The target was a nucleotidyltransferase family protein from Clostridiaceae.

Target sequence: MQLINQLKEKRNEIHRIAKLYGVVKLCLFGSVVREEDNENSDVDFLVEFEEGRTLFDLIRLKQDLESLLNKPVDVVTEKSLHPLLREKIEIEAVQI

Starting nanobody binder, numbered sequentially: EVQLVESGGGLVQAGGSLRLSCVASGIGANLNLMAWYRQPPGNERDWVATIYKEIAVYADSVKGRFTVSRDNAKNTLYLQMNSLEPEDTATYYCWDQYRQIWGQGTLVTVSS

Co-folded model of the target and the binder:
């Protein structure tokens, strides 16, 4: 089973963790969406947080998702990205 | 504490090339979301390029001439600058977006 499908099977647990940290929009992107991942690949999430959340929420979200998925996780936010980089990432992003 | 140190700047004639390096050091250093900026003499700091892992985006003024890359084993970000023009004269800085830190800068002077 490809990694993207395994992530979709864990969707409910991923969303439960994301909700704890105030995530209001959650997308996958990167190699897992392009199906170019291997055993060493990170799982990349593009997120939008509710107002008032901080870098601590991002760090804890990353840590909890790493524990759930047993893989490295990177979390980026739309508002922190340069507009041109955001555009490229959003083209491939898949809401989960 | 993570620190960024740029190097590779210098004097080069128009049409020439330079490769800048930005070495990240310290516990927890990584180069996943990085950028290059430049500050021309007497001007504000301008965005040059941003890289997230293997995805890179460039300012229109440098697109096709500059390439960002990195070597994760060495915690080093690179900026390959080709077809340099006098307008590229500036102090170049690397920027770690996650940590919100700047390097010290390296000066590039392009003579005509």
């Amino acid at each position: 089973m490809q990694l993207i499908n395994q992530l979709k099977e864990k969707r409910n647990e991923i969303h439960r963790i994301a909700k704890l940290y105030g995530v209001v929009k959650l997308c996958l992107f990167g190699s897992v969406v392009r199906e170019e991942d291997n055993e060493n690949s990170d799982v990349d999430f593009l997120v939008e947080f509710e107002e008032g959340r901080t870098l601590f929420d991002l760090i804890r979200l990353k840590q909890d998702l790493e524990s759930l998925l047993n893989k490295p996780v990177d979390v980026v936010t739309e508002k922190s990205l340069h507009p041109l980089l955001r555009e490229k990432i959003e083209i491939e992003a898949v809401q989960i | 504490e993570v620190q960024l140190v740029e190097s590779g700047g210098g004097l080069v004639q128009a049409g020439g090339s330079l490769r800048l390096s930005c070495v990240a050091s310290g516990i927890g250093a990584n180069l996943n979301l990085m950028a290059w900026y430049r500050q021309p003499p007497g001007n504000e700091r301008d965005w040059v390029a941003t890289i997230y892992k293997e995805i890179a985006v460039y300012a229109d003024s440098v697109k096709g001439r500059f390439t960002v890359s990195r070597d994760n084993a060495k915690n080093t970000l690179y900026l390959q600058m080709n077809s340099l023009e006098p307008e590229d004269t500036a102090t170049y800085y690397c920027w770690d977006q996650y940590r919100q830190i700047w390097g010290q800068g390296t000066l590039v002077t392009v003579s005509s």

All structures and effects on binding were computed rather than measured.

## Trial 1: Positions 33 and 98

The L33→K/Y98→L mutant was predicted to bind less avidly than the starting design, which was retained. In CDR1, L33 had rested against target L81, while Y98 in CDR3 had met target V76 and hydrogen-bonded to the backbone of target V75. The mutant could not be placed reliably. Charge beside a nonpolar patch or loss of the tyrosine may have been responsible.

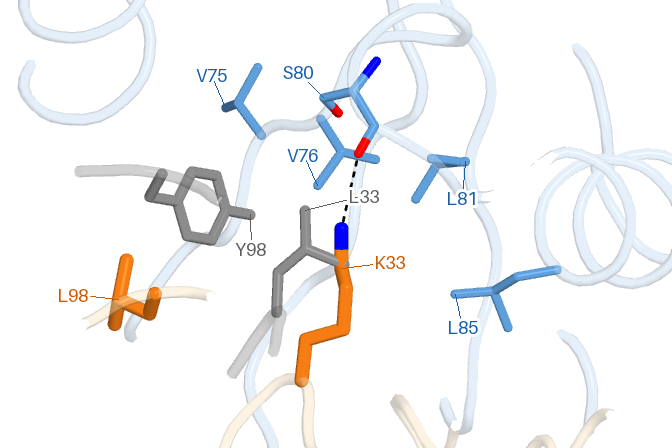
L33→K/Y98→L near target V75, V76 and L81, with old side chains gray, new ones orange and target residues blue. In every panel, a dashed line is a polar contact in that particular model; the description keeps to bonds found in a majority of the models.

## Trial 2: Positions 31 and 55

With L31→T/I55→M, the modelled interaction was strongly favoured, and both changes were carried forward. Position 31 made no steady contact before or after. In CDR2, I55 had lain against target L85 and K88, whereas methionine met L85, F29 and I89. Its longer, flexible chain may have suited this hydrophobic patch, although neither change was tested alone. Elsewhere, T50 gained target H82, Y52 lost target L85, and Q97 lost its hydrogen bond to the backbone of target S80.

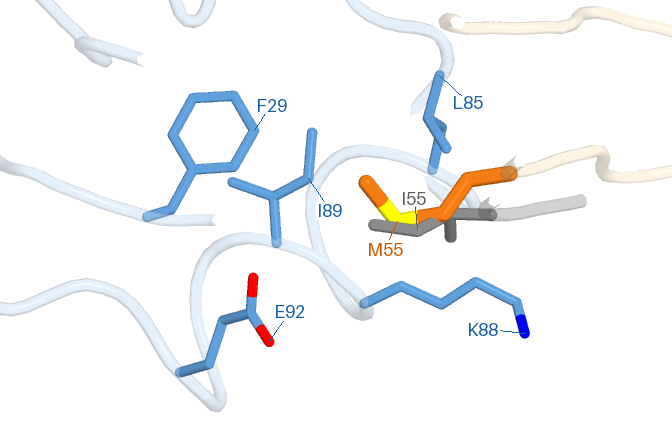
I55→M near target F29, L85, K88 and I89.

## Trial 3: Position 33

Introducing L33→I decreased predicted affinity relative to the best design so far, so leucine stayed. Leucine had contacted target S80 and L81, but isoleucine kept only L81, suggesting a poorer fit of shape. K53 also lost its packing against target D74, although Q97 recovered its hydrogen bond.

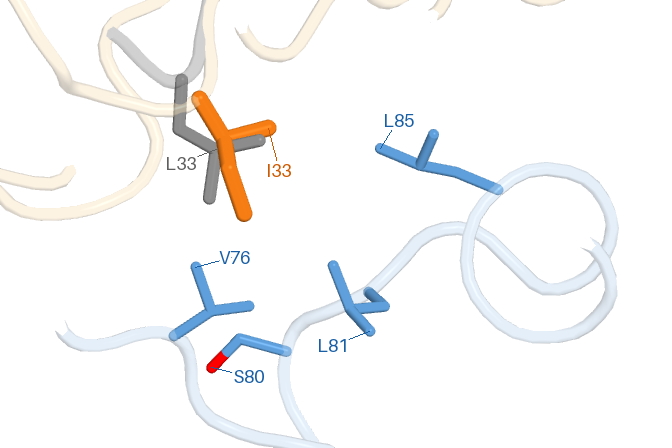
L33→I beside target S80 and L81.

## Trial 4: Positions 32 and 52

The N32→G/Y52→R pair pushed computed binding sharply downward and was discarded. N32 had hydrogen-bonded to target D74. Y52 had nestled among target F29, D44 and V76, with a hydrogen bond to D44. No dependable complex emerged. Arginine might complement the acids, but perhaps could not replace the ring, and glycine offered no side chain.

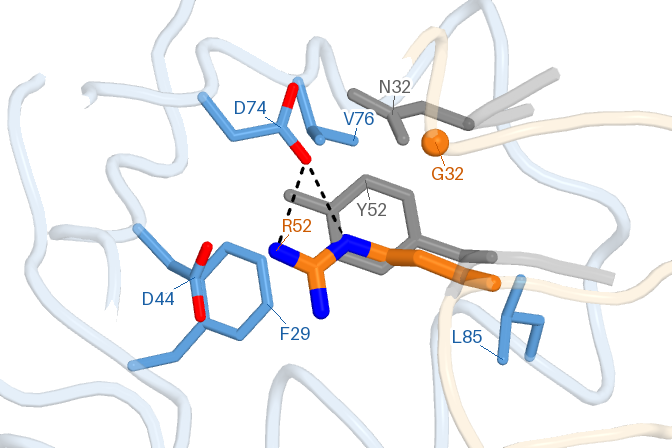
N32→G/Y52→R near target F29, D44, D74 and V76.

## Trial 5: Positions 52 and 57

For Y52→G/V57→Q, the predicted verdict was strongly destabilizing for binding, and neither change was kept. V57 had sat against L84, L85 and K88 on a helical stretch of the target. The variant's placement was uncertain, plausibly because it both removed the aromatic ring and brought a polar amide to the target's leucines.

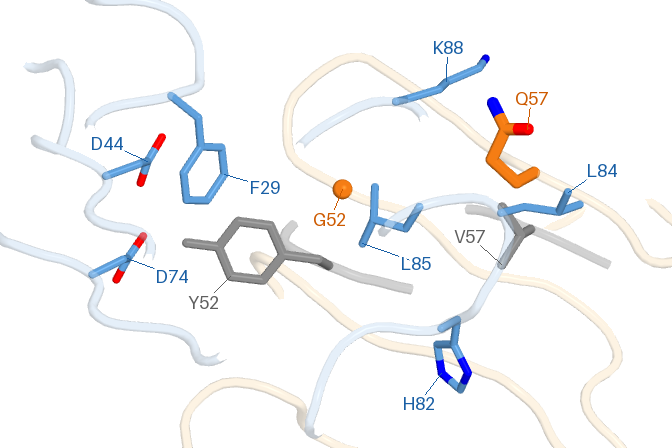
Y52→G/V57→Q near target F29, D44, L84 and L85.

## Trial 6: Positions 53 and 57

The K53→R/V57→L mutant was expected to bind far less avidly than the best design so far and was dropped. K53 had formed salt bridges with target D42, D44 and D74. Although charge and hydrophobicity were conserved, no convincing arrangement was found, suggesting that at least one site was sensitive to size or shape.

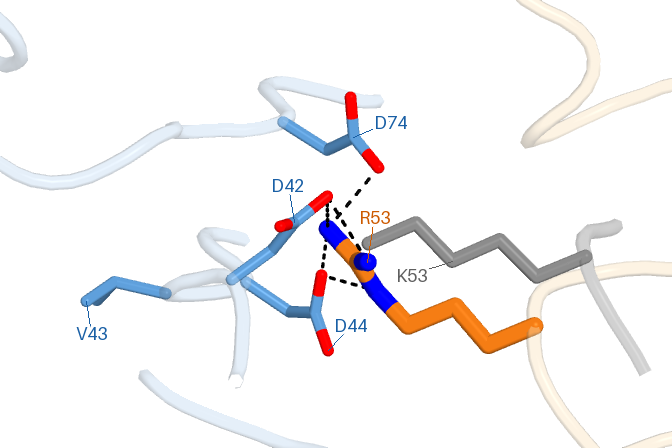
K53→R beside target D42, D44 and D74.

## Trial 7: Positions 33 and 97

Under L33→V/Q97→G, the predicted interaction was favoured, making this the best design so far. Valine kept leucine's contacts with target S80 and L81 and added V76. Glycine only grazed target S80, where glutamine had packed, and W95 now settled against that serine. Y98 gained target L55, while N32 lost its hydrogen bond to target D74 and K53 its packing there. Smaller side chains may have allowed a closer approach, but their contributions were not separated.

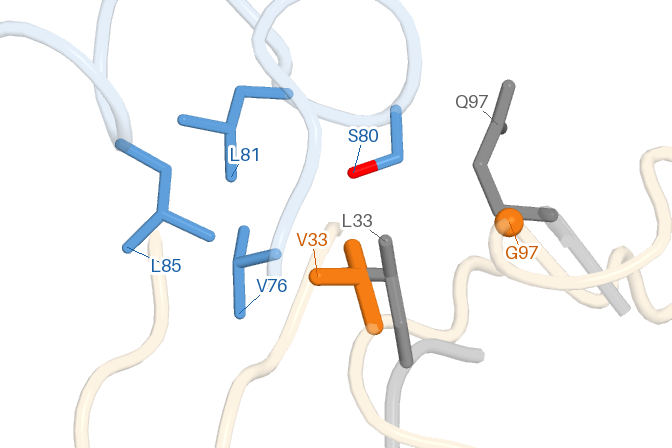
L33→V/Q97→G near target V76, S80 and L81.

## Trial 8: Position 50

Introducing T50→A lowered modelled affinity, so threonine was retained. Both residues only brushed target H82 and L85, leaving the result unexplained by local contacts. The effect may have been indirect, since W95 lost target S80, although N32 regained its hydrogen bond to target D74 and M55 reached target K88.

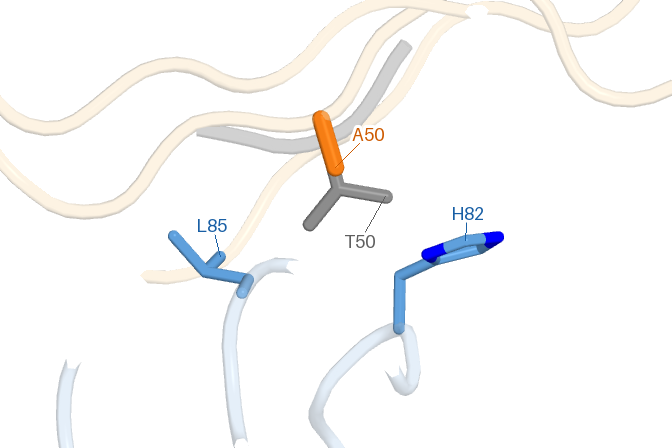
T50→A near target H82 and L85.

## Trial 9: Positions 52 and 57

Together, Y52→I/V57→A drove predicted binding steeply downward and were rejected. The new contacts could not be assigned with confidence. Isoleucine lacked the ring and hydroxyl that tyrosine had presented to target F29 and D44, and alanine offered less surface to target L84 and L85. Nonpolar character alone was apparently insufficient.

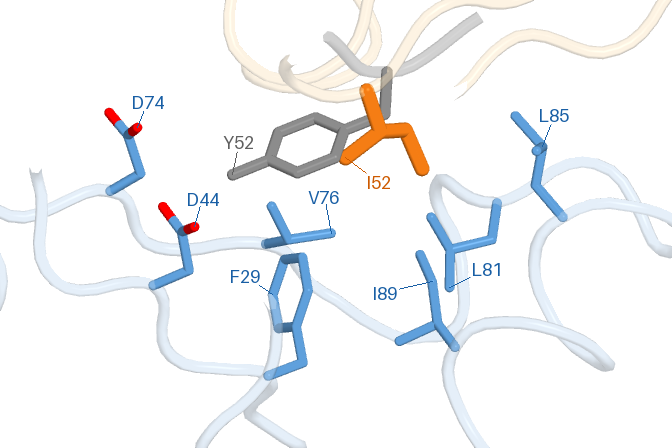
Y52→I near target F29, D44 and V76.

## Trial 10: Positions 52 and 57

The computed verdict on Y52→R/V57→E was severely destabilizing for binding, and the pair was set aside. No trustworthy binding geometry resulted. Glutamate could in principle pair with target K88, but both changes put charge where hydrophobic contacts had been, probably at a cost in desolvation.

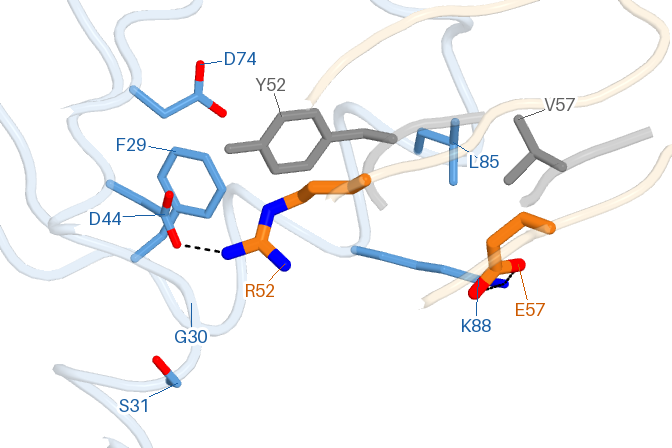
Y52→R/V57→E near target F29, D44, L85 and K88.

## Trial 11: Positions 56 and 57

The A56→E/V57→R mutant was predicted to bind much less avidly than the best design so far and went no further. A56 had only skimmed target K88, while V57 had engaged that lysine and the nearby leucines. The new interface was unresolved, but a long, positive arginine seemed ill suited to such neighbours.

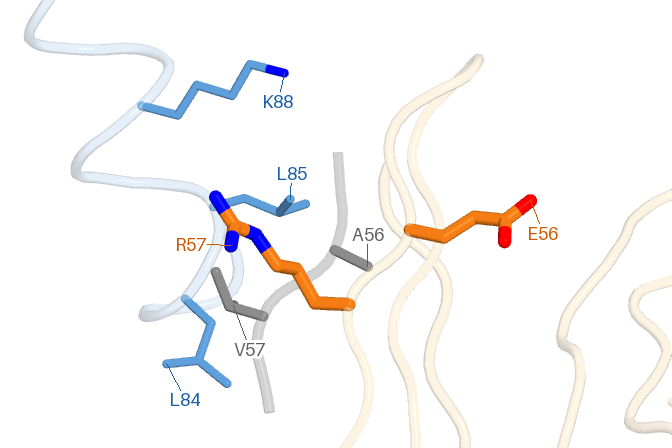
A56→E/V57→R beside target L84, L85 and K88.

## Trial 12: Positions 32 and 52

With N32→T/Y52→N, the computed interaction was heavily disfavoured, and both changes were abandoned. N32 had by then contacted target D74 and hydrogen-bonded to the backbone of target V75, within a strand. The variant found no well-defined position. Both replacements could form hydrogen bonds, but perhaps lacked the necessary reach.

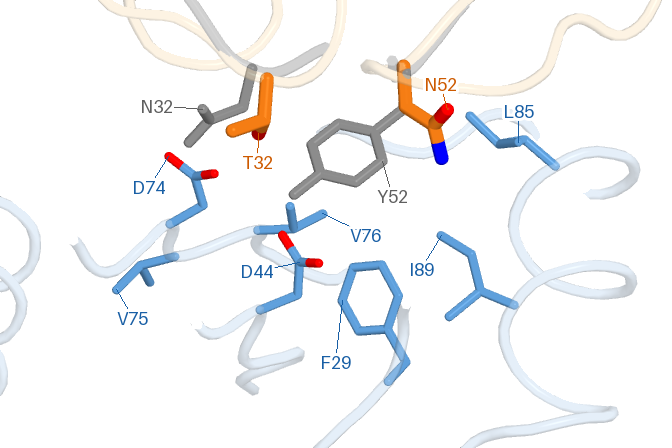
N32→T/Y52→N laid onto the earlier design's pose, near target F29, D44, D74 and V75.

## Trial 13: Position 98

Introducing Y98→M greatly increased predicted affinity, and the change was carried forward. Tyrosine had contacted the helical target residues L55 and L58. Methionine kept only L58, but binder R99 took up target L55, and Y52 gained a hydrogen bond to target D74. A slimmer, flexible hydrophobic chain may have let the wider interface settle more favourably.

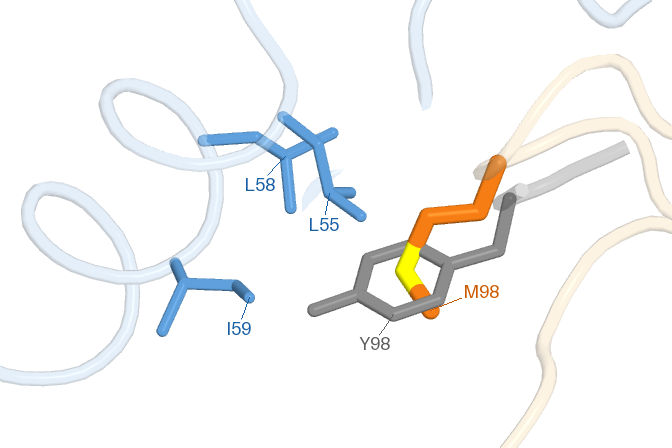
Y98→M near target L55, L58 and I59.

## Trial 14: Positions 57 and 97

The V57→L/G97→S pair pushed modelled binding far below that of the best design so far and was not adopted. Its placement on the target was unreliable. Leucine may have crowded valine's site against target L84, L85 and K88, consistent with trial 6, or serine may have restricted the loop near target S80.

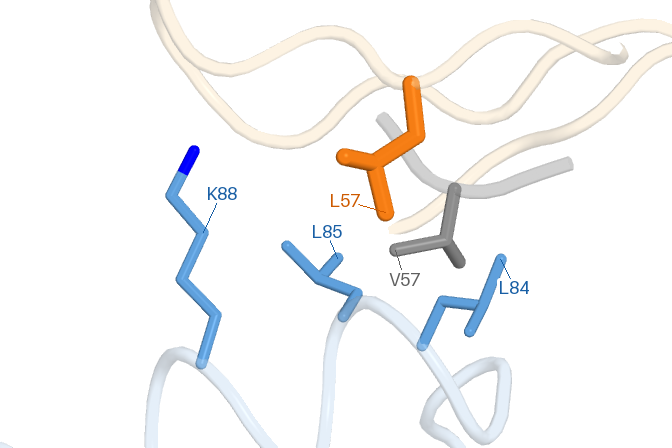
V57→L beside target L84, L85 and K88.

## Trial 15: Position 53

For K53→E, the prediction was a large destabilization of binding, so lysine remained. No credible complex was obtained. This single change put a negative charge where lysine had bridged target D42, D44 and D74, most likely turning attraction into repulsion.

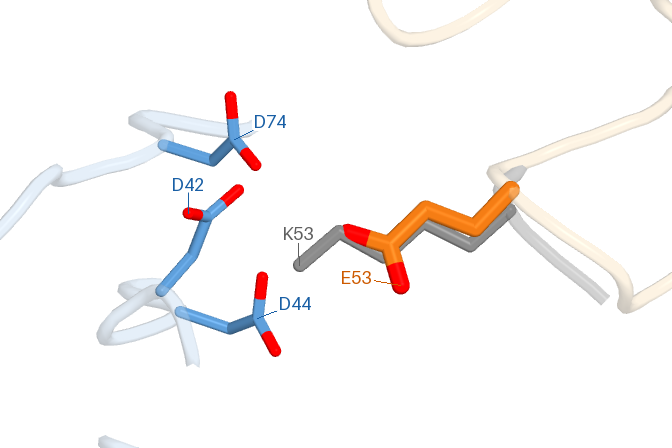
K53→E laid onto the earlier design's pose, beside target D42, D44 and D74.

## Trial 16: Positions 52 and 97

The Y52→F/G97→R mutant was expected to bind far less avidly than the best design so far and was discarded. Its contacts remained uncertain. Phenylalanine preserved the ring but lacked the hydroxyl suited to hydrogen bonding with target D44 and D74. Bulky arginine near target S80 could equally have caused the decline.

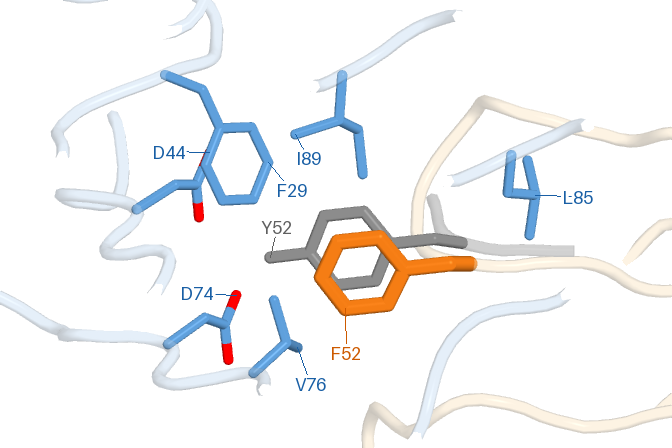
Y52→F near target F29, D44, D74 and V76.

## Trial 17: Positions 56 and 58

Under A56→P/Y58→G, the predicted interaction was strongly disfavoured, and neither change was kept. Binder A56 and Y58 had made only glancing contact with target K88 and L84, respectively, so direct contacts explained little. The variant could not be positioned securely. Proline's rigidity or glycine's freedom may have disturbed the backbone presenting V57.

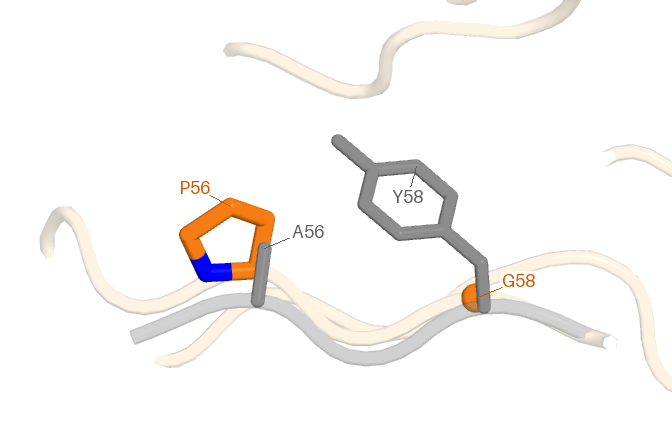
A56→P/Y58→G, with no target residue close enough to be drawn.

## The resulting design

The best design overall came from trial 13. It carried L31→T/L33→V/I55→M/Q97→G/Y98→M and was predicted to bind far better than the starting design, with a confidently modelled interface.

Final sequence: EVQLVESGGGLVQAGGSLRLSCVASGIGANTNVMAWYRQPPGNERDWVATIYKEMAVYADSVKGRFTVSRDNAKNTLYLQMNSLEPEDTATYYCWDGMRQIWGQGTLVTVSS

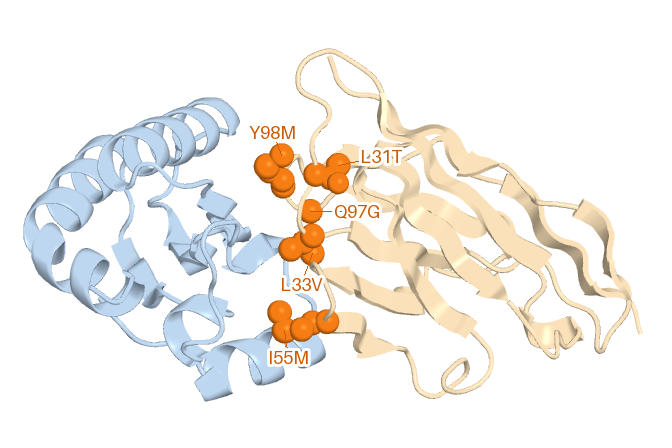
The final complex, with the target pale blue, the binder pale orange and side chains differing from the start as orange spheres.

The predictions favoured a CDR2 that matched both the acidic and the hydrophobic parts of the target. Lysine at 53 paired with target D42, D44 and D74, while tyrosine at 52 joined hydrogen bonding to D44 and D74 with packing against target F29 and V76. E54 formed a salt bridge with target R34. Flexible M55 and compact V57 covered the target surface formed by L84, L85, K88 and I89, supported by framework W47 against target H82 and L84.

Around this core, the predictions favoured valine at 33 together with glycine at 97 near target S80, threonine over alanine at 50, and methionine over tyrosine at 98 against target L58. N32 hydrogen-bonded to the backbone of target V75, and W95, R99 and Q100 met target S80, L55 and K79, respectively.

The clearest features to avoid were negative charge at 53 and, less severely, isoleucine at 33. Every variant that replaced Y52 or V57, even conservatively, was also predicted to bind far worse, as was the one flanking V57 with proline and glycine. Those changes always came in pairs, so their individual costs remained unknown, but the predictions favoured keeping that tyrosine, that valine and their supporting backbone intact.